Designing a minibinder against Shewanella ThiS

The starting design was a 73-residue helical minibinder that rested its first and third helices against the strands of ThiS, a small sulfur carrier protein from Shewanella. All structures and binding outcomes here were estimated by computation, and none has been measured.

The target sequence: MTQNKPEHTASETLINIMLNDEHISVSSDSNISGLLQQQGIAANSVALVRNGTVLPKSRWKETLCRTGDQFEVFALVAGG

The starting binder sequence: SLRAQIRRLFRLLRARRNLSPENAAAYDEFRREFAAAKAAGSERRIKRVYRRLLKFVLRMPGQYYDFPGDDEQ

Co-folded model of the target and the binder:
């Protein structure tokens, strides 16, 4: 049995979001973890704010990016 | 960039300044500390402001909760 799913060439809609005040295009299927991976951001090294509200790491895999989302990523600094 | 991140943290704290006297006091104190650190040209002091400001913002009440109306659409 070969893969029955067509190649992932179906037209995925790209959406525009803001990350740290820059416009970024991602797939409409992107979750937060995927966004961070696309940007080369180590998930354990940052805090994330979505539309002004801190979004805890436990929510990142279940939360999809939406058109017009404003994300801010902050590097975590060792507690010192 | 560290200054850009500090500026974004001030934006978040400023938006919640009126939620508590603690937020208002923290905003004013961090602004003063950041201005002094910049005037001194001290990267060490700027990093300290960042670390302390970030910890404060991440601990603000309500910051760790999802709001049902915004995330469940």
């Amino acid at each position: 049995m070969t893969q029955n799913k067509p190649e992932h060439t179906a037209s995925e809609t790209l959406i525009n979001i803001m990350l740290n005040d820059e416009h970024i295009s991602v797939s409409s299927d992107s979750n937060i973890s995927g966004l961070l991976q696309q940007q080369g951001i180590a998930a354990n090294s940052v805090a994330l704010v979505r539309n002004g509200t801190v979004l805890p790491k436990s929510r990142w895999k279940e939360t999809l990016c939406r058109t017009g989302d404003q994300f801010e990523v902050f590097a975590l600094v060792a507690g010192g | 960039s560290l200054r850009a991140q500090i500026r974004r943290l001030f934006r978040l704290l400023r938006a919640r300044r009126n939620l508590s006297p603690e937020n208002a006091a923290a905003y004013d104190e961090f602004r003063r500390e950041f201005a002094a650190a910049k005037a001194a040209g001290s990267e060490r002091r700027i990093k300290r402001v960042y670390r302390r400001l970030l910890k404060f913002v991440l601990r603000m009440p309500g910051q760790y909760y999802d709001f049902p109306g915004d995330d469940e659409q």

The interface centered on the target's Phe74, which was surrounded by the binder's Gln5, Arg8, Leu9 and Leu12 from helix 1 and Leu54 from helix 3. On one side, the binder's Leu58, Gln63 and Tyr64 covered the target's Val54. On the other, the binder's Gln5 and Tyr50 hydrogen bonded to the backbone of Ala75, where the target's last strand runs into its tail.

The first trial combined F10L and L19F in helix 1 with P61G at the end of helix 3. None of the old residues was in steady contact with ThiS. Compared with the starting design, the set was predicted to enhance affinity, and it became the running best. Gly61 only grazed the target's Val54, but the pose shifted, bringing the binder's Gln63 against the target's Pro56 and the binder's Tyr65 against Ala47. The binder's Arg8 moved its salt bridge from the target's Glu72 to Asp21, replacing the one from Arg11. Removing a rigid proline may have let the following loop settle, though no change was tested alone.

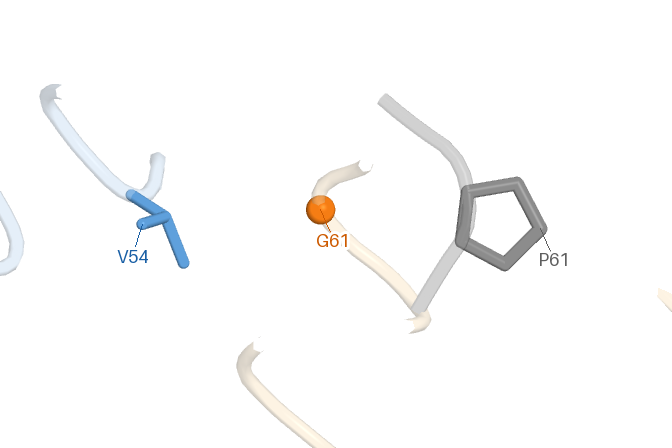
P61G near the target's Val54, with the old binder laid onto the new pose, the old side chain in gray, the new residue in orange and the target in blue. In every panel, a dashed line is a polar contact in that particular model; the text follows the consensus of the predictions, so the two can differ.

The second trial made R8S, R51V and F67L. Arg8 lay against the target's Asn20, Glu72 and Phe74 while pairing with Asp21. Arg51, in helix 3, touched the target's Val77 and Gly79 and hydrogen bonded to the Val77 backbone, and Phe67, in the loop, touched the target's Leu76. The variant was flagged as probably looser than the running best in the predictions, and was dropped. Ser8 reached only Phe74 and Val51 only Gly79, while Leu67 stayed on Leu76. Either lost arginine could have been responsible.

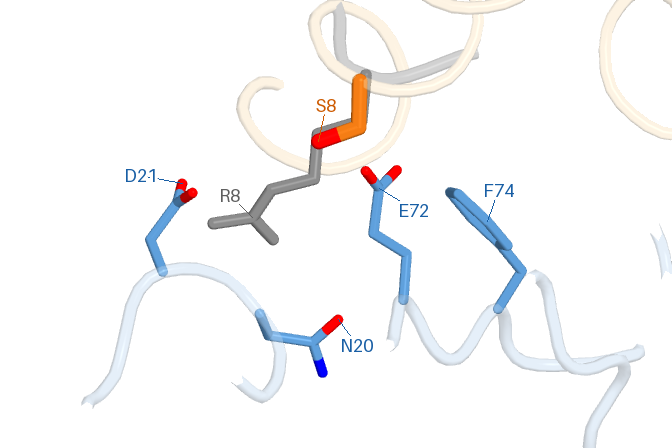
R8S beside the target's Asn20, Asp21, Glu72 and Phe74.

The third trial took R8S alone, again removing the arginine that spanned the target's Asn20, Asp21, Glu72 and Phe74. The interface was expected to become neither stronger nor weaker, and Arg8 stayed. Serine kept only the Phe74 contact, and the binder's Arg51 additionally met the target's Ala78. The salt bridge therefore seemed dispensable, which pointed to R51V, F67L or the combination as the source of the previous loss.

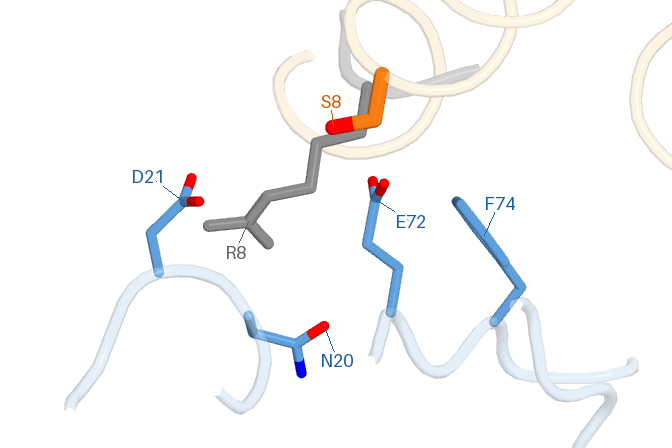
R8S on its own, with the target's Asn20, Asp21, Glu72 and Phe74.

The fourth trial paired R51I with V57W, both in helix 3. Arg51 held the target's tail at Val77 and Gly79, while Val57 just brushed the target's Val54. Carrying both, the modelled complex appeared far less stable than the running best, and neither was kept. Trp57 found the target's Val49, but Ile51 had no lasting contact, and the binder's Leu12 left the target's Gly52. An isoleucine side chain cannot hydrogen bond to exposed backbone, a plausible cost, although the bulky tryptophan may also have disturbed the fit.

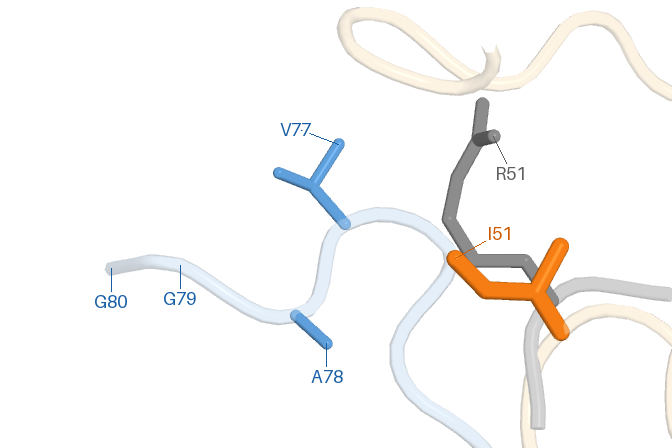
R51I beside the target's Val77, Ala78, Gly79 and Gly80.

The fifth trial was R51N alone, putting a short polar side chain where arginine ran along the target's Val77 and Gly79. Relative to the running best, it made for a poorer predicted binder and was set aside. Asn51 still bonded to the Val77 backbone, but it leaned on the target's Leu76 instead of Val77 and Gly79. Other binder residues picked up contacts with the tail, while Leu12 lost the target's Phe74. A hydrogen bond alone was apparently not enough, and arginine's reach probably mattered too.

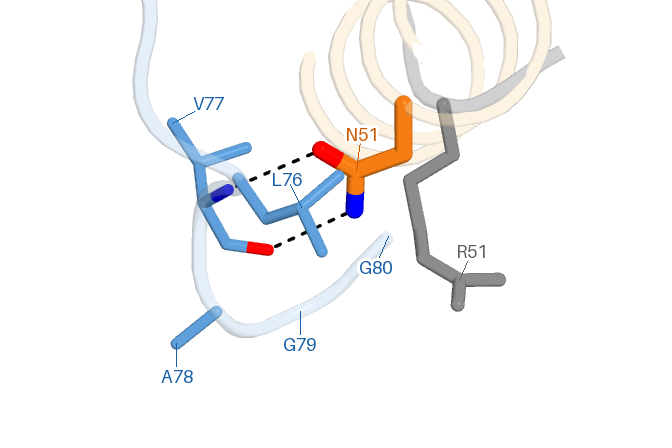
R51N with the target's tail from Leu76 to Gly80.

The sixth trial brought L12I and D66H. Leu12 sat against the target's Val49, Gly52 and Phe74, and Asp66, in the loop, skimmed the target's Leu76. The pair was predicted to preserve affinity, leaving the running best unchanged. Ile12 gave up Gly52 but kept Val49 and Phe74, and His66 remained peripheral. An aliphatic side chain of the same size seemed to cover this hydrophobic patch adequately.

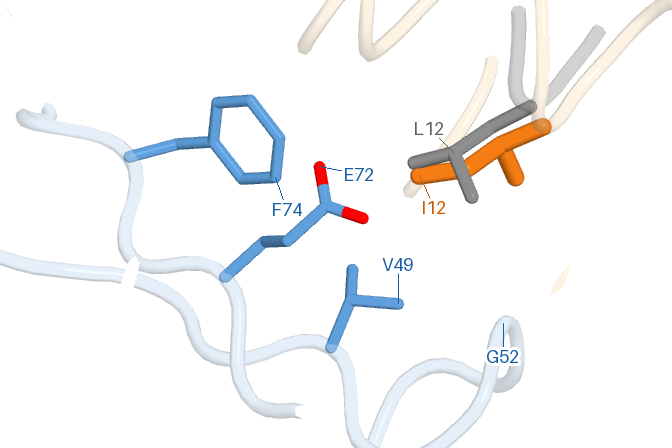
L12I among the target's Val49, Gly52, Glu72 and Phe74.

The seventh trial combined R8K, L12F and Y50F. Arg8 and Leu12 both flanked the target's Phe74, while Tyr50 touched the target's Ala75 and Val77 and bonded to the Ala75 backbone. The prediction flagged this variant as probably much looser than the running best, and it was discarded. It could not be placed reliably on ThiS, so there were no new contacts to read. Crowding by the larger Phe12 was one possibility among several.

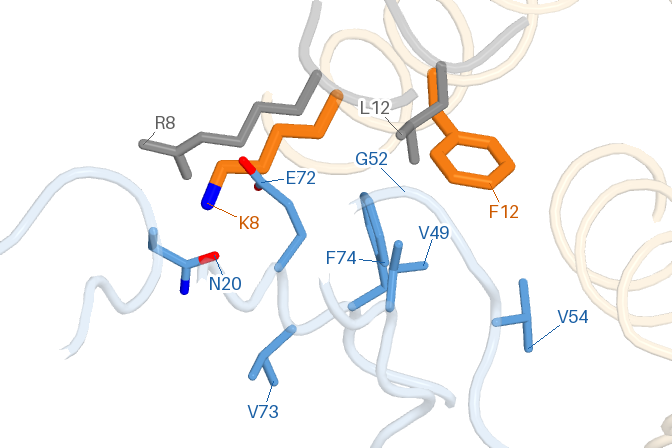
R8K and L12F with target residues including Asn20, Val49, Glu72 and Phe74.

The eighth trial made Y65W and F67W in the loop. Both old residues touched the target's Leu76, and Tyr65 also met Ala47. Under these changes the interface was expected to weaken, so they were not carried forward. Trp67 stayed on Leu76, while Trp65 left it and spread over the target's Ala47, Val54, Leu55, Pro56 and Trp60. The binder's Gln63 lost Val54. The larger ring may have won its broad footprint by displacing better-fitting contacts.

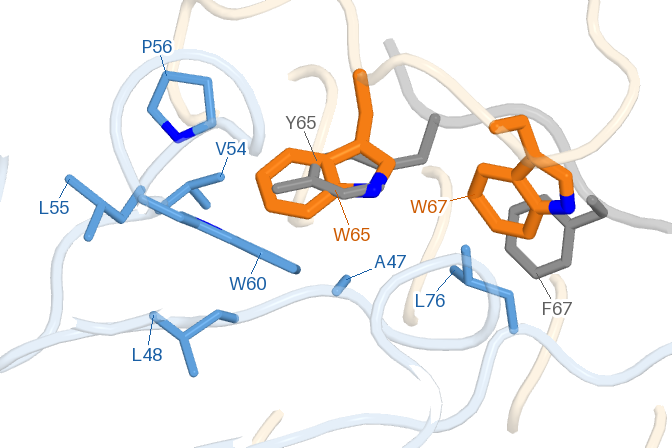
Y65W and F67W with target residues including Ala47, Val54, Pro56, Trp60 and Leu76.

The ninth trial was Q63Y, at a loop position resting on the target's Val54 and Pro56. The modelled complex appeared as stable as the running best, which kept its glutamine. Tyr63 touched the same residues. Elsewhere, the binder's Pro68 gained a backbone hydrogen bond with the target's Gly79, and Arg8 lost its salt bridge. This site seemed to have room for a ring without rewarding one.

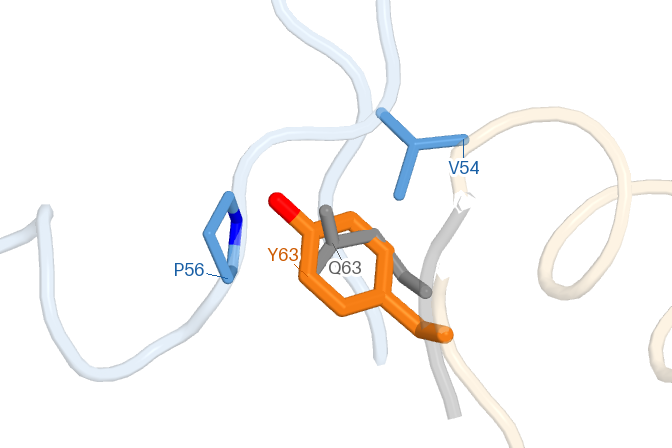
Q63Y beside the target's Val54 and Pro56.

The tenth trial paired L12F with L54A. Both leucines pressed against the target's Phe74, and Leu12 also reached Val49 and Gly52. Relative to the running best, the result was computed to be a far poorer binder and was dropped. No dependable binding arrangement emerged. Enlarging one wall of the pocket around Phe74 while cutting away another probably spoiled its shape, but the two effects could not be separated.

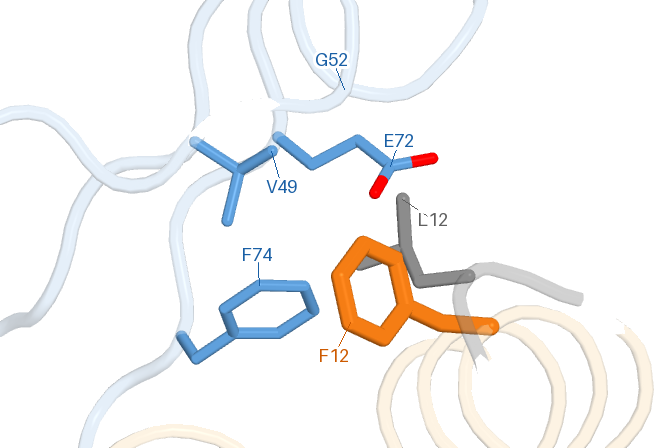
L12F among the target's Val49, Gly52, Glu72 and Phe74.

The eleventh trial, Y65I, replaced the loop tyrosine that bridged the target's Ala47 and Leu76. It was predicted to reduce affinity, and Tyr65 stayed. Ile65 kept Leu76 but lost Ala47, the reverse of what tryptophan had done. Tyrosine's size and shape seemed suited to touching both at once.

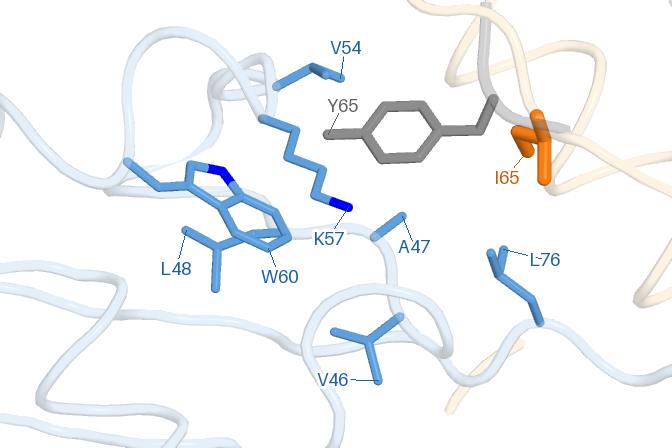
Y65I with target residues including Ala47, Val54, Trp60 and Leu76.

The twelfth trial was G61Q, where glycine made only glancing contact with the target's Val54. It was flagged in the predictions as probably tighter, and became the running best. Gln61 lay against the target's Thr53 and Val54 and hydrogen bonded to the Val54 backbone, while the binder's Arg51 added Ala78. An exposed strand edge offers unpaired backbone groups, and glutamine's amide likely helped by reaching one.

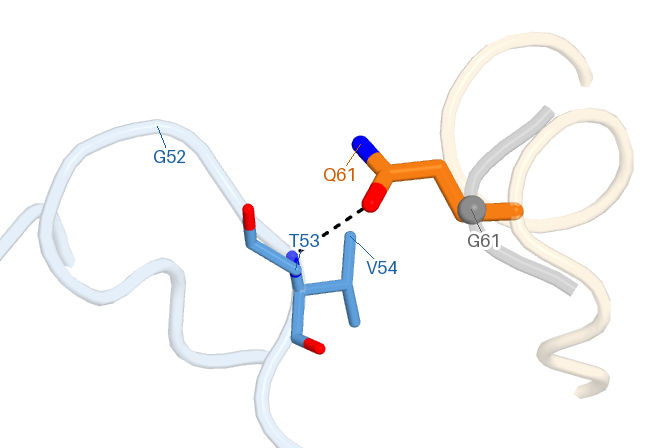
G61Q beside the target's Gly52, Thr53 and Val54.

The thirteenth trial made R8Y, R51W and G69H. Arg8 engaged the target's Asn20, Asp21, Glu72 and Phe74, Arg51 followed the tail from Val77 to Gly79, and the loop's Gly69 grazed the target's Gly79. The interface was expected to become much weaker, and the set was rejected. With no trustworthy pose, contacts could not explain why. Losing Arg51 fitted the earlier setbacks, though any of the new rings might have interfered.

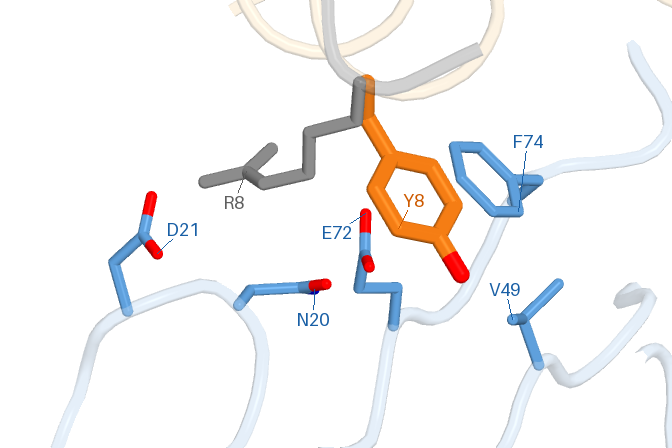
R8Y, with the variant laid onto the earlier design's pose, near the target's Asn20, Asp21, Val49, Glu72 and Phe74.

The fourteenth trial put Y50F, R51Y and L54F into helix 3. On the target, Tyr50 touched Phe74, Ala75 and Val77, Arg51 held the tail, and Leu54 met Phe74. The modelled complex appeared far less stable than the running best and went no further. Its arrangement was again uncertain. The changes removed Tyr50's hydroxyl and Arg51's guanidinium while adding bulk beside Phe74, any of which might have contributed.

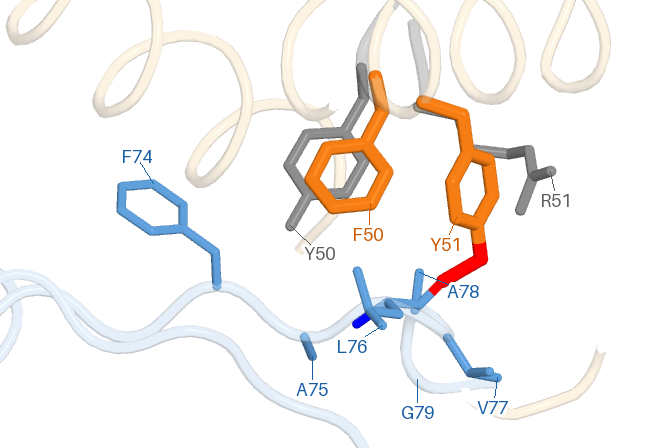
R51Y and Y50F along the target's residues Phe74 to Gly79.

The fifteenth trial was Y50L alone, replacing the tyrosine that bonded to the target's Ala75 backbone and touched Phe74 and Val77. It gave an equivalent predicted binder, so the running best stood. Leu50 kept only Val77, but the binder's Arg48 reached the target's Gly80, and Arg51 and Gln61 gained hydrogen bonds to the target's backbone at Gly79 and Gly52, respectively. Those gains may have offset the loss, or the tyrosine's bond may have been worth little.

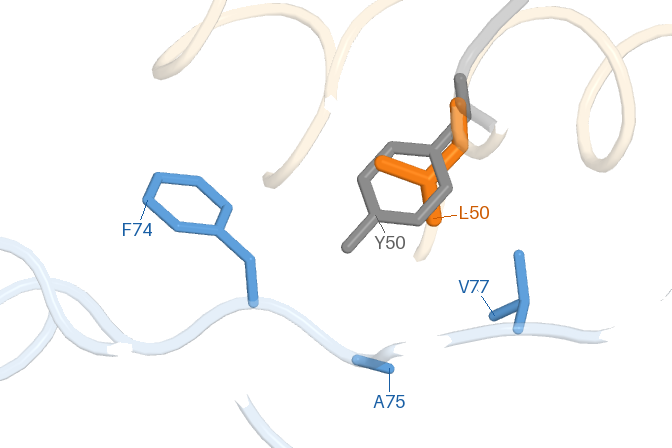
Y50L beside the target's Phe74, Ala75 and Val77.

The sixteenth trial combined F19E and Q63H. Phe19 had no regular contact with ThiS, and Gln63 rested on the target's Val54 and Pro56. The pair was predicted to enhance affinity and became the running best. His63 kept the same partners, and Glu19 stayed off the interface. The binder's Arg11 regained its salt bridge with the target's Asp21, and Gln61 bonded to the target's Gly52 backbone. The benefit may have been indirect, and it could not be assigned to either change.

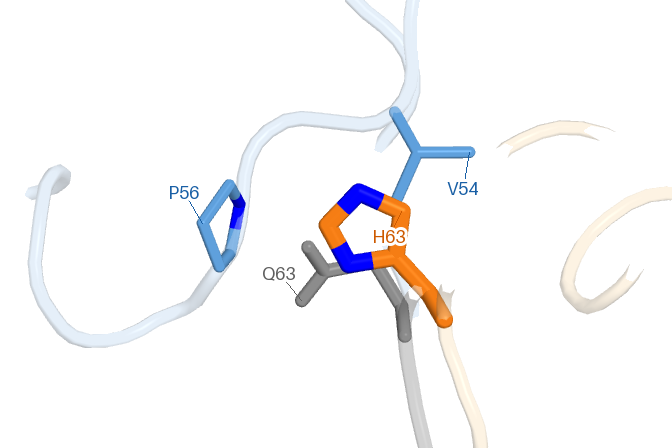
Q63H beside the target's Val54 and Pro56.

The seventeenth trial made K47L and H63F. Lys47, in helix 3, touched the target's Val77, and His63 covered the target's Val54 and Pro56. Predicted binding was probably indistinguishable from the running best, and neither change was adopted. Leu47 moved to the target's Gly79 and Gly80, while Phe63 kept the histidine's contacts. Extra hydrophobicity here seemed to bring no net benefit.

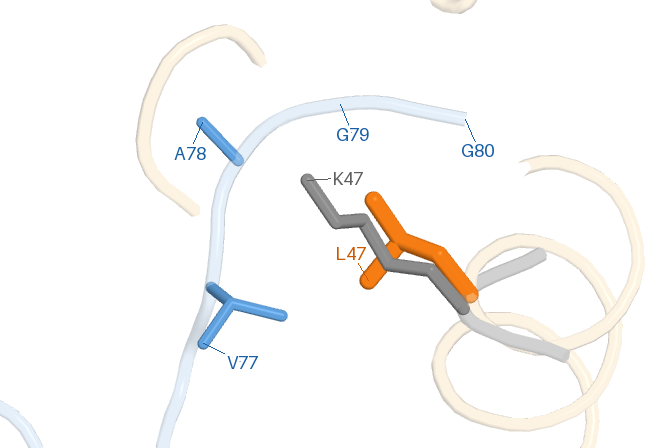
K47L with the target's Val77, Ala78, Gly79 and Gly80.

The eighteenth trial combined Q5T, R44F and Y65F. On the target, Gln5 touched Phe74 and bonded to the Ala75 backbone, Arg44 of helix 3 brushed Gly80, and Tyr65 bridged Ala47 and Leu76. The interface was expected to weaken, and the set was dropped. Thr5 kept Phe74 without the hydrogen bond, Phe44 made no lasting contact, and Phe65 lost Ala47. The binder's Lys47 and Tyr50 also slipped off Val77. Several small losses may have added up.

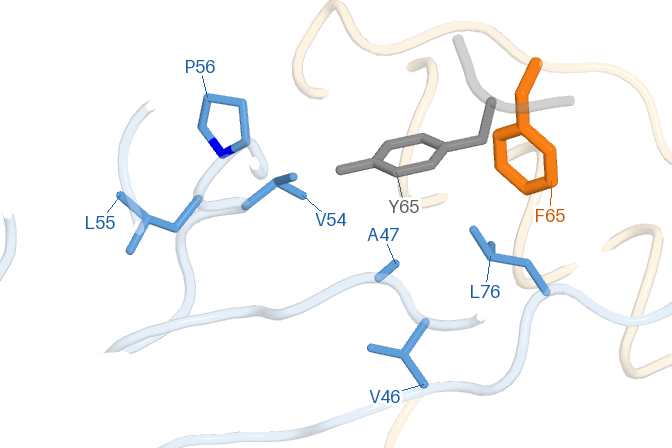
Y65F with target residues including Ala47, Val54, Pro56 and Leu76.

The best design overall came from the sixteenth trial. It differed from the start by F10L, L19E, P61Q and Q63H, and it was predicted to bind far better, with a confidently modelled interface.

The final binder sequence: SLRAQIRRLLRLLRARRNESPENAAAYDEFRREFAAAKAAGSERRIKRVYRRLLKFVLRMQGHYYDFPGDDEQ

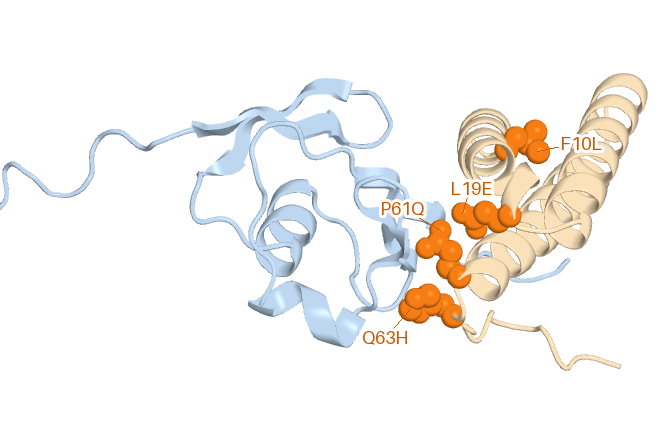
The whole final complex, with the target in pale blue, the binder in pale orange and the side chains that differ from the start as orange spheres.

The predictions favored a binder that cupped the target's Phe74 with medium-sized aliphatic side chains, here Leu9, Leu12 and Leu54, with Leu58 covering the target's Ala47 and Val54. Around that core, they favored long polar side chains able to reach exposed target backbone: Gln61 at the strand edge by Val54, the clearest single gain, and Arg51 along the tail from Val77 to Gly79. In the binder's loop, they preferred tyrosine at position 65 to span the target's Ala47 and Leu76.

Binder position 63 accepted several side chains, and serine at 8 or leucine at 50 cost nothing evident. By these predictions, the things to avoid were replacing Arg51 or Tyr65 and, on the less direct evidence of combined changes, putting aromatic bulk at positions 12 or 54 or hollowing out the pocket around the target's Phe74.